Scientist: The starting design is an antibody Fv against an Ig-like C2-type domain of human sialoadhesin.

Target: EGVRVILAPEAAVPEGAPITVTCADPAAHAPTLYTWYHNGRWLQEGPAASLSFLVATRAHAGAYSCQAQDAQGTRSSRPAALQ

Starting design: VH: EVQLVESGGGLVQPGGSLRLSCAASGFTLSDDQMNWVRQAPGKGLEWVGEIDNTFLGGTTHYAESVKGRFTISRDDSKNSLYLQMNSLKTEDTAVYYCARTASSEGGGRRRRTGFDPWGQGTTVTVSS VL: DIVMTQTPLSLSVTPGQPASISCKSSQSLTTGNGYTYLNWVLQKPGQSPQRLIYEVSNRDSGVPDRFSGSGSGTDFTLKISRVEAEDVGVYYCMQSFYVYTFGQGTKLEIK

In silico complex, binder last:
Amino acid sequence: EGVRVILAPEAAVPEGAPITVTCADPAAHAPTLYTWYHNGRWLQEGPAASLSFLVATRAHAGAYSCQAQDAQGTRSSRPAALQ
Amino acid sequence: EVQLVESGGGLVQPGGSLRLSCAASGFTLSDDQMNWVRQAPGKGLEWVGEIDNTFLGGTTHYAESVKGRFTISRDDSKNSLYLQMNSLKTEDTAVYYCARTASSEGGGRRRRTGFDPWGQGTTVTVSS
Amino acid sequence: DIVMTQTPLSLSVTPGQPASISCKSSQSLTTGNGYTYLNWVLQKPGQSPQRLIYEVSNRDSGVPDRFSGSGSGTDFTLKISRVEAEDVGVYYCMQSFYVYTFGQGTKLEIK
Repeated sequence: EGVRVILAPEAAVPEGAPITVTCADPAAHAPTLYTWYHNGRWLQEGPAASLSFLVATRAHAGAYSCQAQDAQGTRSSRPAALQ
Repeated sequence: EVQLVESGGGLVQPGGSLRLSCAASGFTLSDDQMNWVRQAPGKGLEWVGEIDNTFLGGTTHYAESVKGRFTISRDDSKNSLYLQMNSLKTEDTAVYYCARTASSEGGGRRRRTGFDPWGQGTTVTVSS
Repeated sequence: DIVMTQTPLSLSVTPGQPASISCKSSQSLTTGNGYTYLNWVLQKPGQSPQRLIYEVSNRDSGVPDRFSGSGSGTDFTLKISRVEAEDVGVYYCMQSFYVYTFGQGTKLEIK
């Protein structure tokens, strides 16, 4: 689909490095609720399209997926793996 | 037993600063999204802001009325949540509550279900 | 922000009689996943707020079954089938879909 999880700067980062995980939804219209999943488990819901980890740990590794919800409907990403 | 206890309220002049604390017991505060909610005298409830759990990097979000003046933080070693209030205005006079975001699971999905528990509140008065 | 509008803002009820509180949101709180992000909060006199009902109709632990919630989309209702003296307080609806906003509150008093 059009919703994707984008890992920046890249999908594999060393421990201690910063990493940003973004729910990119080209169809999103405010207000948007973003729901985050890590390895298939619900992490949290909130207004932020991005998760920023200033200091990546091994616990952050795994598959991230997101769901964007707004007045237009609900859109889900495929998982993206962080190493 | 799960509890939240606020402290640090008091009288302060406009333009001043105050730091509120919220001590959690019966659960690990860093595992949950936490909130501040306020209630001006004789008025309704107003959400102030939130801080995400530590795994998510402790990202904060604020109501427009306090953005740039208030800062939410936590100290995992003390199992405590904080609200730093700067550039206070008379409109900030209120009882301030901390509250934990609750969630429930059903139909194979989890979603937010409001706040549970709420603290007992601490009073902030901003006046000359 | 999502605006939550409650009616009435004040309600005076004879003990044993029913009460009904309406809450309307400025946009649908029911999502494509089928969940509705509408909650009810009660603040009894001199007390902090407490969750009463979550996801439209689920009573929190210890909430008597005379309390019921209903609705979908943008229109929601809290009903108390037979009001008792301990039900006095201010009732708020609250959306948790996009950040959090509360209705103005409905003050319930005993006549």

How does it sit?

Colleague: All structures and outcomes here are computed, with no experimental backing. H: and L: mark the binder's heavy and light chains, unprefixed residues are the target's, and numbering is sequential along each chain.

In CDR-H2, H:F55 and H:L56 lie against the patch around L43. CDR-H3 hydrogen-bonds through its backbone to W42 and E45, while the light chain covers P31, L33, P47 and Q69.

Scientist: L:F97 rests on L33 and Q69. Is L:F97N predicted to strengthen or weaken binding?

Colleague: To weaken it. The mutant has no reliable modelled placement, so lost hydrophobic packing is only a plausible explanation.

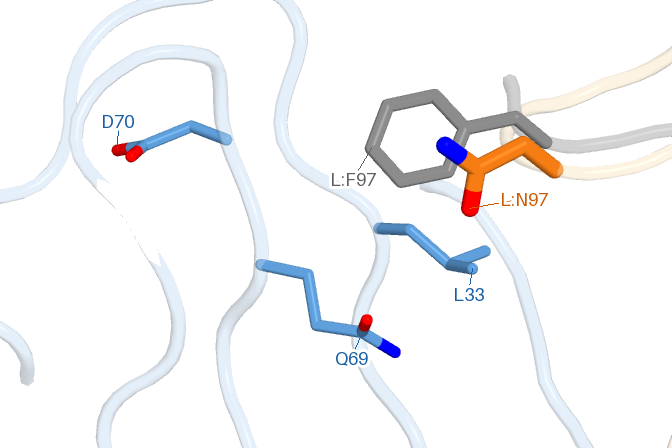
L:F97N overlaid on the starting pose near L33, Q69 and D70, with the old side chain gray, the new orange and target residues blue. Only one of the repeated predictions is pictured each time, with dashes for its possible hydrogen bonds; some don't hold up in repeat predictions, and the text doesn't count them.

Scientist: L:N33 grazes Q67, Q69 and T74. Could L:N33Q cost some predicted grip?

Colleague: No, it stays about as before. The longer amide hydrogen-bonds to the target's Y37 and Q67, without evident benefit.

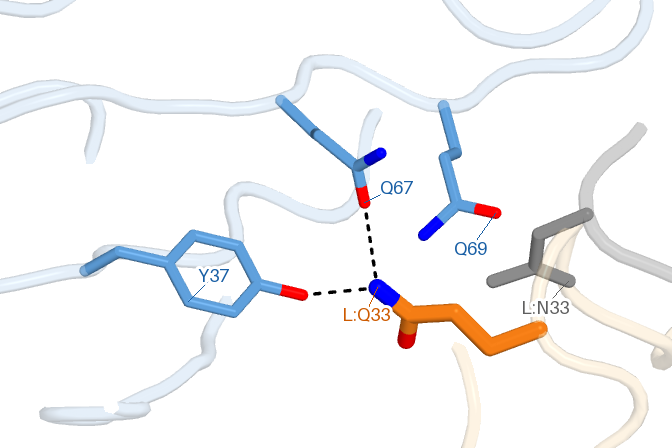
L:N33Q beside the target's Y37, Q67 and Q69.

Scientist: H:R112 packs against E45 and hydrogen-bonds to it. Does H:R112Q raise, lower or preserve predicted binding?

Colleague: It preserves it here. Glutamine drops the bond to E45's backbone but keeps the packing and its own backbone bond, which may suffice in this setting.

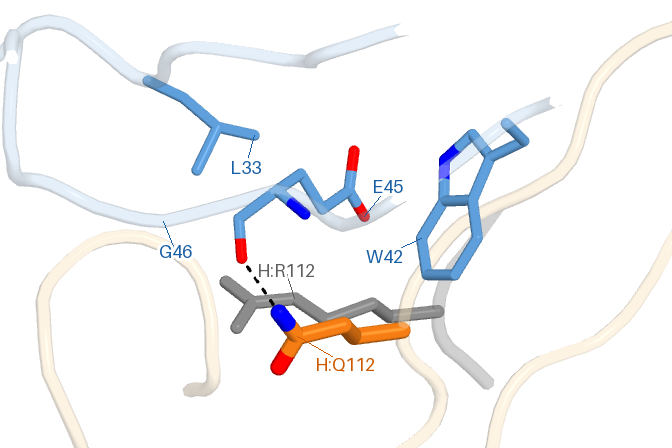
H:R112Q with L33, W42, E45 and G46.

Scientist: H:G57 skims S52 and F53, while L:Y98 contacts P31, T32 and P47. Is H:G57S + L:Y98G beneficial, detrimental or neutral?

Colleague: Strongly beneficial in the prediction, making it the best design so far. Serine hydrogen-bonds to L54's backbone, and glycine only brushes P47. H:F55 gains packing on F53, as does L:I2 on P31. Serine may anchor CDR-H2 while losing the tyrosine lets the light chain settle, but neither replacement can be credited alone.

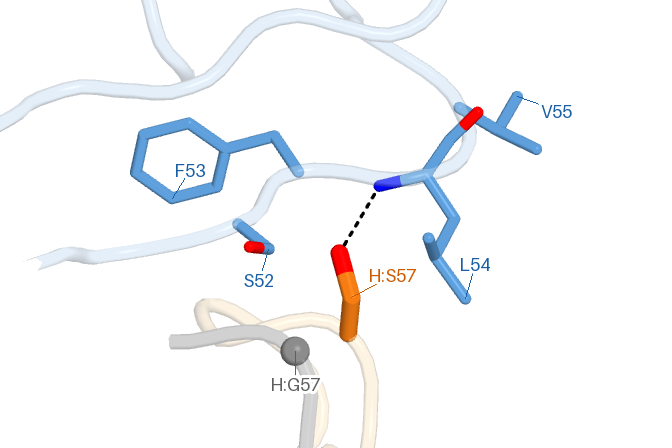
H:G57S with S52, F53, L54 and V55.

Scientist: H:S103, in CDR-H3, has no lasting target contact. Would I regret ordering H:S103Y?

Colleague: No, predicted binding improves, and it carries forward. Tyrosine reaches W42, and that aromatic packing probably outweighs H:R112's lost bond to the E45 backbone.

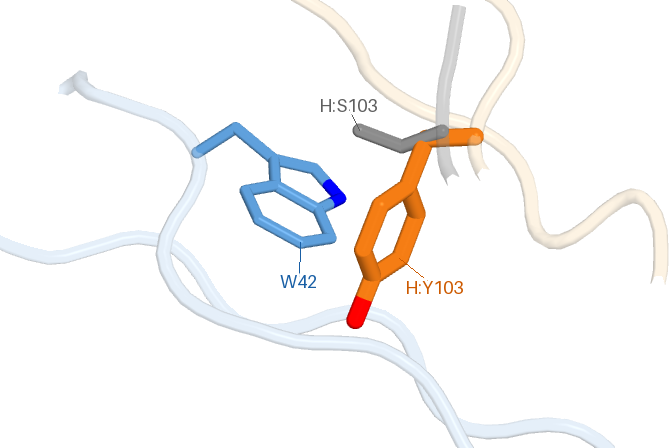
H:S103Y beside W42.

Scientist: H:R110 lies against W42 and bonds to it through its own backbone. Is H:R110K predicted to strengthen or weaken binding?

Colleague: Neither. Lysine keeps both interactions, suggesting that they don't require arginine's guanidinium group.

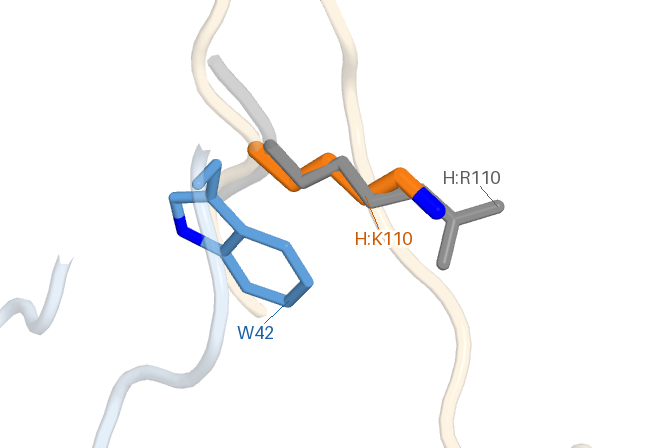
H:R110K beside W42.

Scientist: L:G98 only brushes P47. Could L:G98Q cost some grip?

Colleague: Yes, the predicted grip loosens. Glutamine contacts P31 and bonds to T32's backbone, but L:I2 leaves P31 and H:H61 leaves A48. A larger side chain here may displace its neighbours from the target.

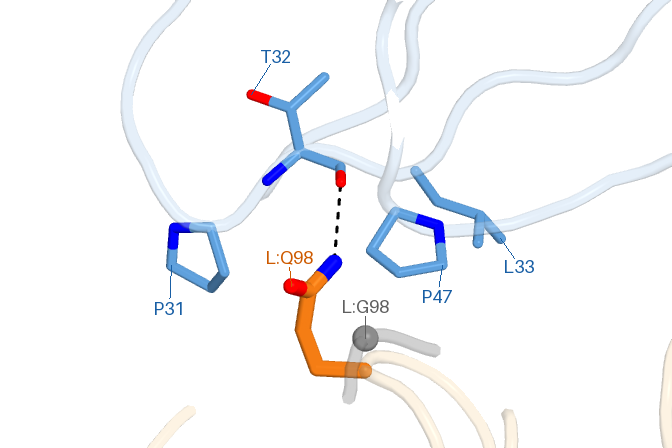
L:G98Q with P31, T32, L33 and P47.

Scientist: H:S57 now bonds to the S52 and L54 backbones and packs against F53 and L54, while H:R110 holds W42. Does H:S57P + H:R110F raise, lower or preserve binding?

Colleague: It lowers predicted binding. Phenylalanine keeps the W42 contacts, whereas proline, which cannot donate hydrogen bonds, hardly engages. That points toward proline, but H:R109 also rearranges its contacts, and the replacements aren't separated.

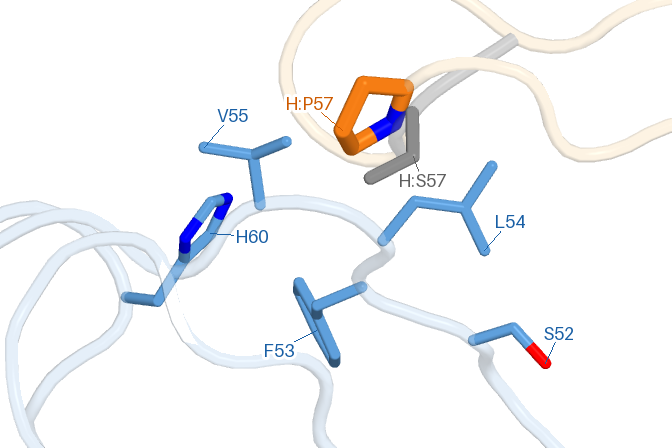
H:S57P with S52, F53, L54, V55 and H60.

Scientist: Which label fits H:S57Y, replacing that same backbone-bonding serine: beneficial, detrimental or neutral?

Colleague: Detrimental, as modelled. Tyrosine lies on L54 and V55 without the hydrogen bonds, and H:F55 loses F53. Bulk seems a poor substitute for a compact polar group.

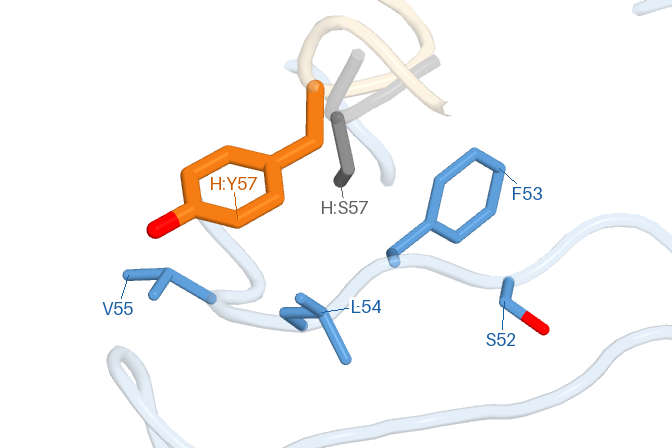
H:S57Y with S52, F53, L54 and V55.

Scientist: H:S57N + H:G108D replaces that serine and a glycine grazing W42. Would I regret ordering it?

Colleague: Not really; predicted binding is about unchanged. Asparagine contacts F53 and bonds to the L54 and V55 backbones, plausibly filling serine's role. Aspartate finds no steady partner.

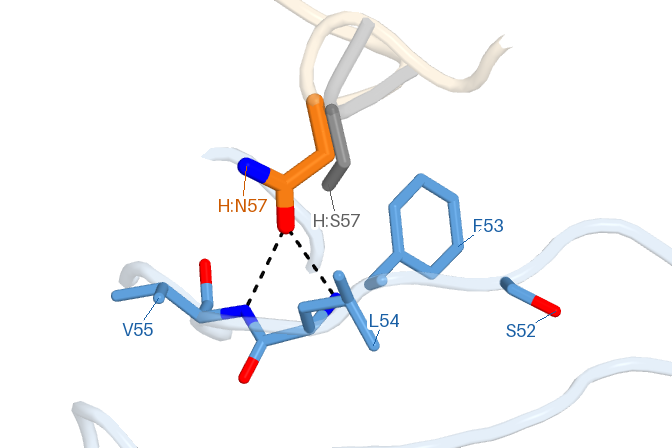
H:S57N with S52, F53, L54 and V55.

Scientist: H:D52, in CDR-H2, hydrogen-bonds to Q44. Is H:D52L predicted to strengthen or weaken binding?

Colleague: To strengthen it, so it joins the best design so far. Leucine scarcely reaches Q44, so contacts don't explain the gain. Perhaps shielding aspartate's charge from water costs more than its bond repays.

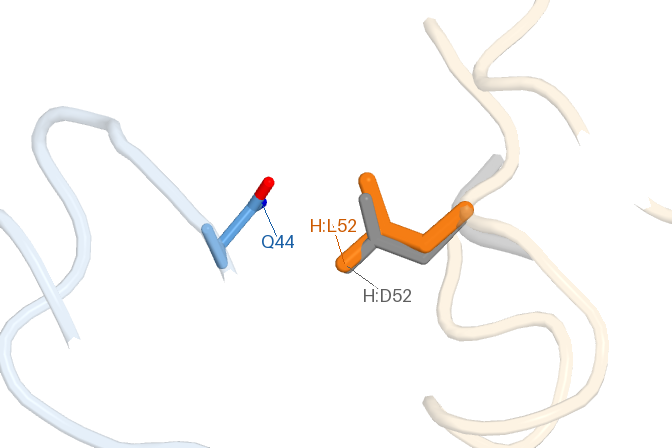
H:D52L beside Q44.

Scientist: H:R112 retains its packing and its own backbone bond to E45. Could H:R112Q cost grip in this design?

Colleague: Yes, the predicted grip loosens sharply. Glutamine keeps those contacts and adds a bond to E45's backbone, while L:N33 loses its bond to Q67. That hardly explains so large a drop. The same replacement is neutral in the starting design, so arginine's value apparently depends on the surrounding sequence.

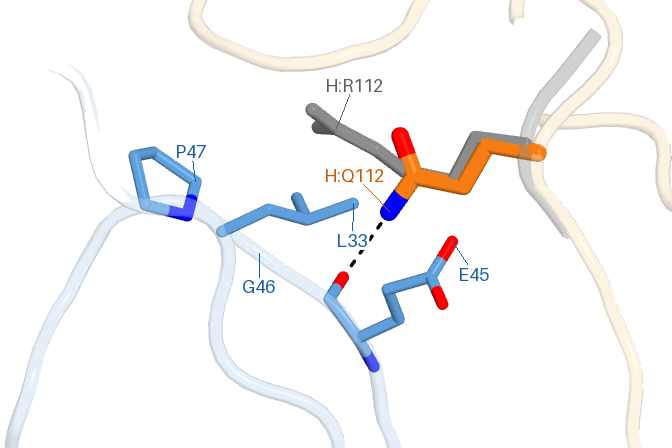
H:R112Q with L33, E45, G46 and P47.

Scientist: H:G108 skims the target's Y37 and W42. Does H:G108S raise, lower or preserve predicted binding?

Colleague: It preserves it. Serine makes no persistent contact, so this position probably lies at the interface's margin.

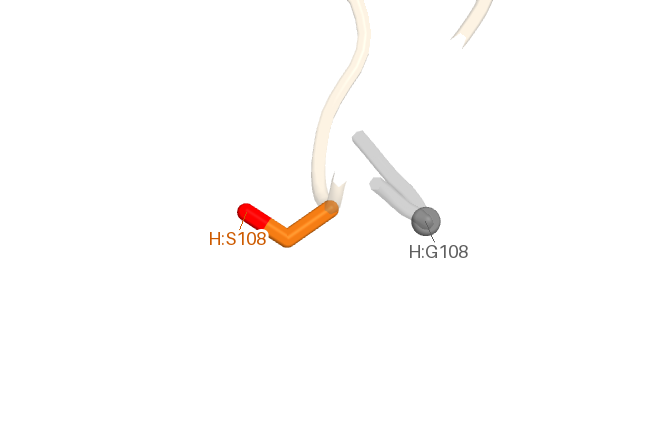
Close-up of H:G108S.

Scientist: H:F55 nestles among H38, L43, F53, A59 and H60, its backbone bonded to H60. Is H:F55W beneficial, detrimental or neutral?

Colleague: Predicted neutral. Tryptophan keeps all but the A59 contact, though H:L56 and H:S57 lose some packing. The larger ring seems to fit without adding anything.

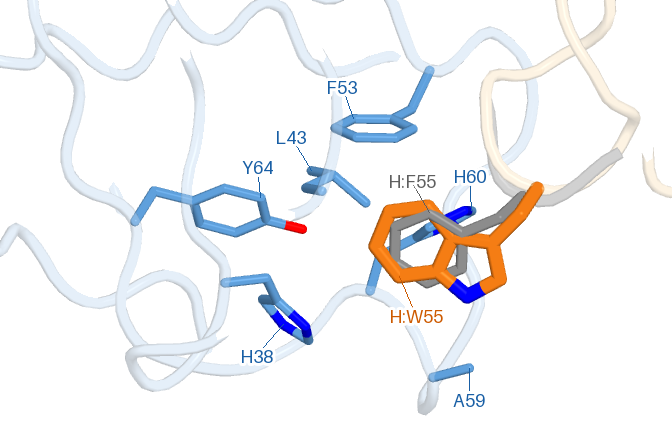
H:F55W with H38, L43, F53, A59, H60 and Y64.

Scientist: The backbone of L:G32, in CDR-L1, bonds to T74. Would I regret ordering L:G32N?

Colleague: Not really; expected binding stays level. Asparagine bonds to T74 and touches G73, while L:N33 loses its Q67 bond, possibly an even trade.

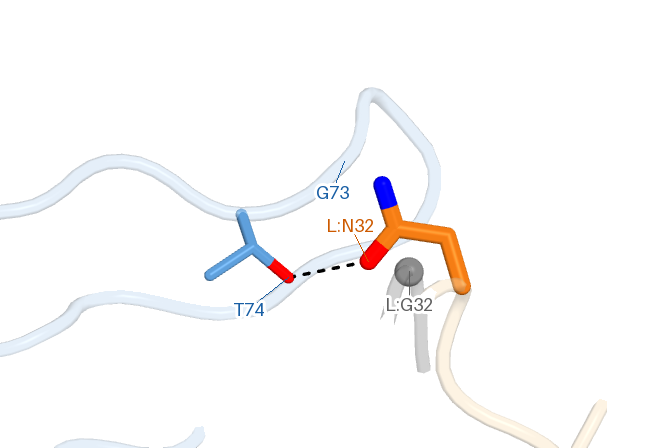
L:G32N beside G73 and T74.

Scientist: H:L56 contacts L43, Q44, L51 and F53. L:Y37 packs against L33 and E45 and hydrogen-bonds to E45. Is H:L56A + L:Y37W predicted to strengthen or weaken binding?

Colleague: To weaken it greatly. Alanine only grazes S52 and F53, H:F55 loses F53, and H:S57 loses L54. Tryptophan keeps tyrosine's packing but not its hydrogen bond. Lost hydrophobic bulk, the missing hydroxyl or both could be responsible.

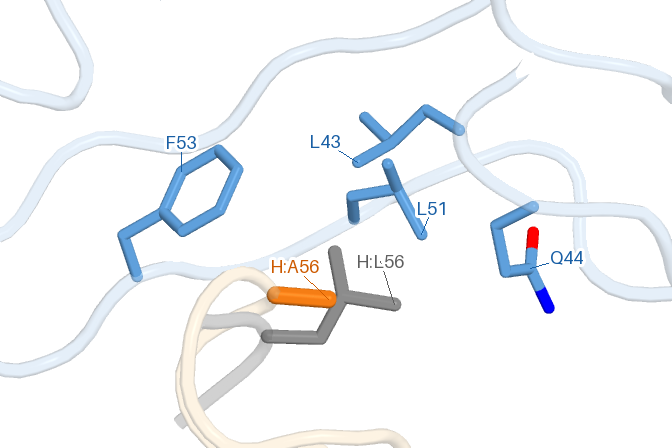
H:L56A with L43, Q44, L51 and F53.

Scientist: H:Y103 leans on W42. Could H:Y103G cost some grip?

Colleague: Yes, the modelled grip loosens. Glycine has no stable contact, and L:G32 loses its T74 bond. Since serine also ranks below tyrosine here, the ring's packing likely matters.

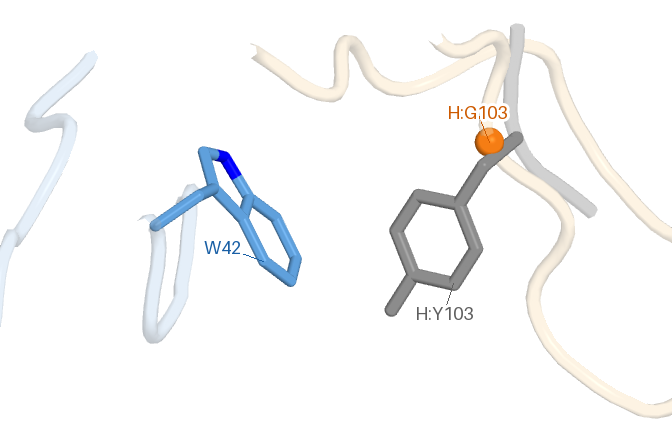
H:Y103G beside W42.

Scientist: Consider H:F55I, replacing the ring among H38, L43, F53, A59 and H60. Does it raise, lower or preserve predicted binding?

Colleague: It lowers it. Only the backbone bond to H60 survives. Isoleucine is hydrophobic, but apparently cannot span a patch that phenylalanine and tryptophan both cover.

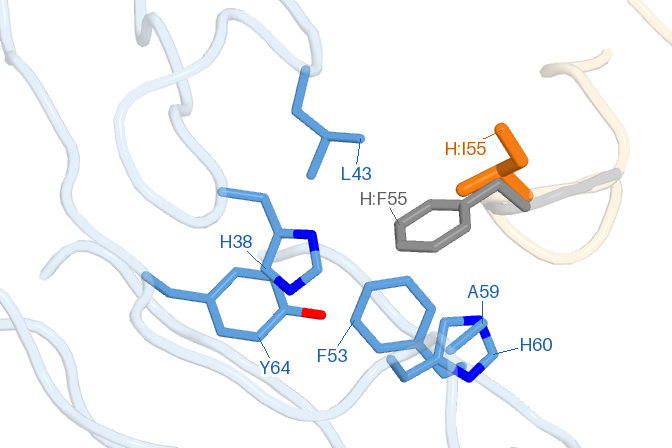
H:F55I with H38, L43, F53, A59, H60 and Y64.

Scientist: Which design ranks best overall?

Colleague: The one carrying H:D52L + H:G57S + H:S103Y + L:Y98G. It ranks far above the start, and its predicted interface is moderately confident.

Final design: VH: EVQLVESGGGLVQPGGSLRLSCAASGFTLSDDQMNWVRQAPGKGLEWVGEILNTFLSGTTHYAESVKGRFTISRDDSKNSLYLQMNSLKTEDTAVYYCARTAYSEGGGRRRRTGFDPWGQGTTVTVSS VL: DIVMTQTPLSLSVTPGQPASISCKSSQSLTTGNGYTYLNWVLQKPGQSPQRLIYEVSNRDSGVPDRFSGSGSGTDFTLKISRVEAEDVGVYYCMQSFGVYTFGQGTKLEIK

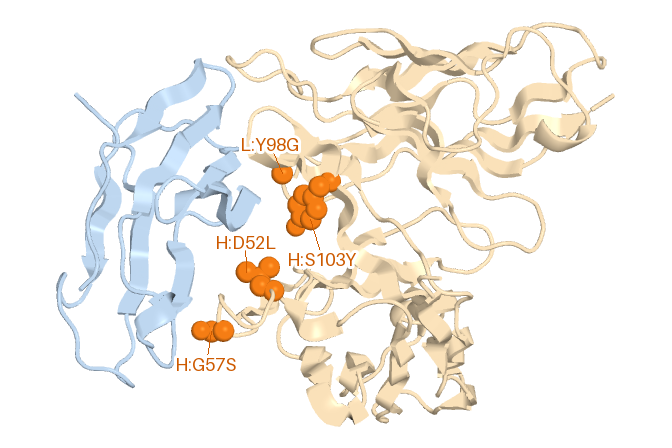
The whole final complex, with the target pale blue, the binder pale orange and side chains that differ from the start as orange spheres.

Scientist: What does this target want from a binder?

Colleague: The predictions favor an aromatic ring at H:55 and probably leucine's bulk at H:56, covering the patch around L43 and F53. Beside them, H:57 suits a compact hydrogen-bond donor facing the target's backbone, and H:52 prefers leucine to aspartate. In CDR-H3, they favor tyrosine at H:103 against W42, arginine or lysine at H:110, and keeping arginine at H:112 by E45. On the light chain, they favor phenylalanine at L:97 against L33, glycine at L:98 and, less certainly, tyrosine at L:37.

They disfavor removing those rings, putting tyrosine or possibly proline at H:57, and filling L:98 with glutamine. Extra hydrogen bonds alone are a poor guide, so judge each replacement by what its neighbours lose as well.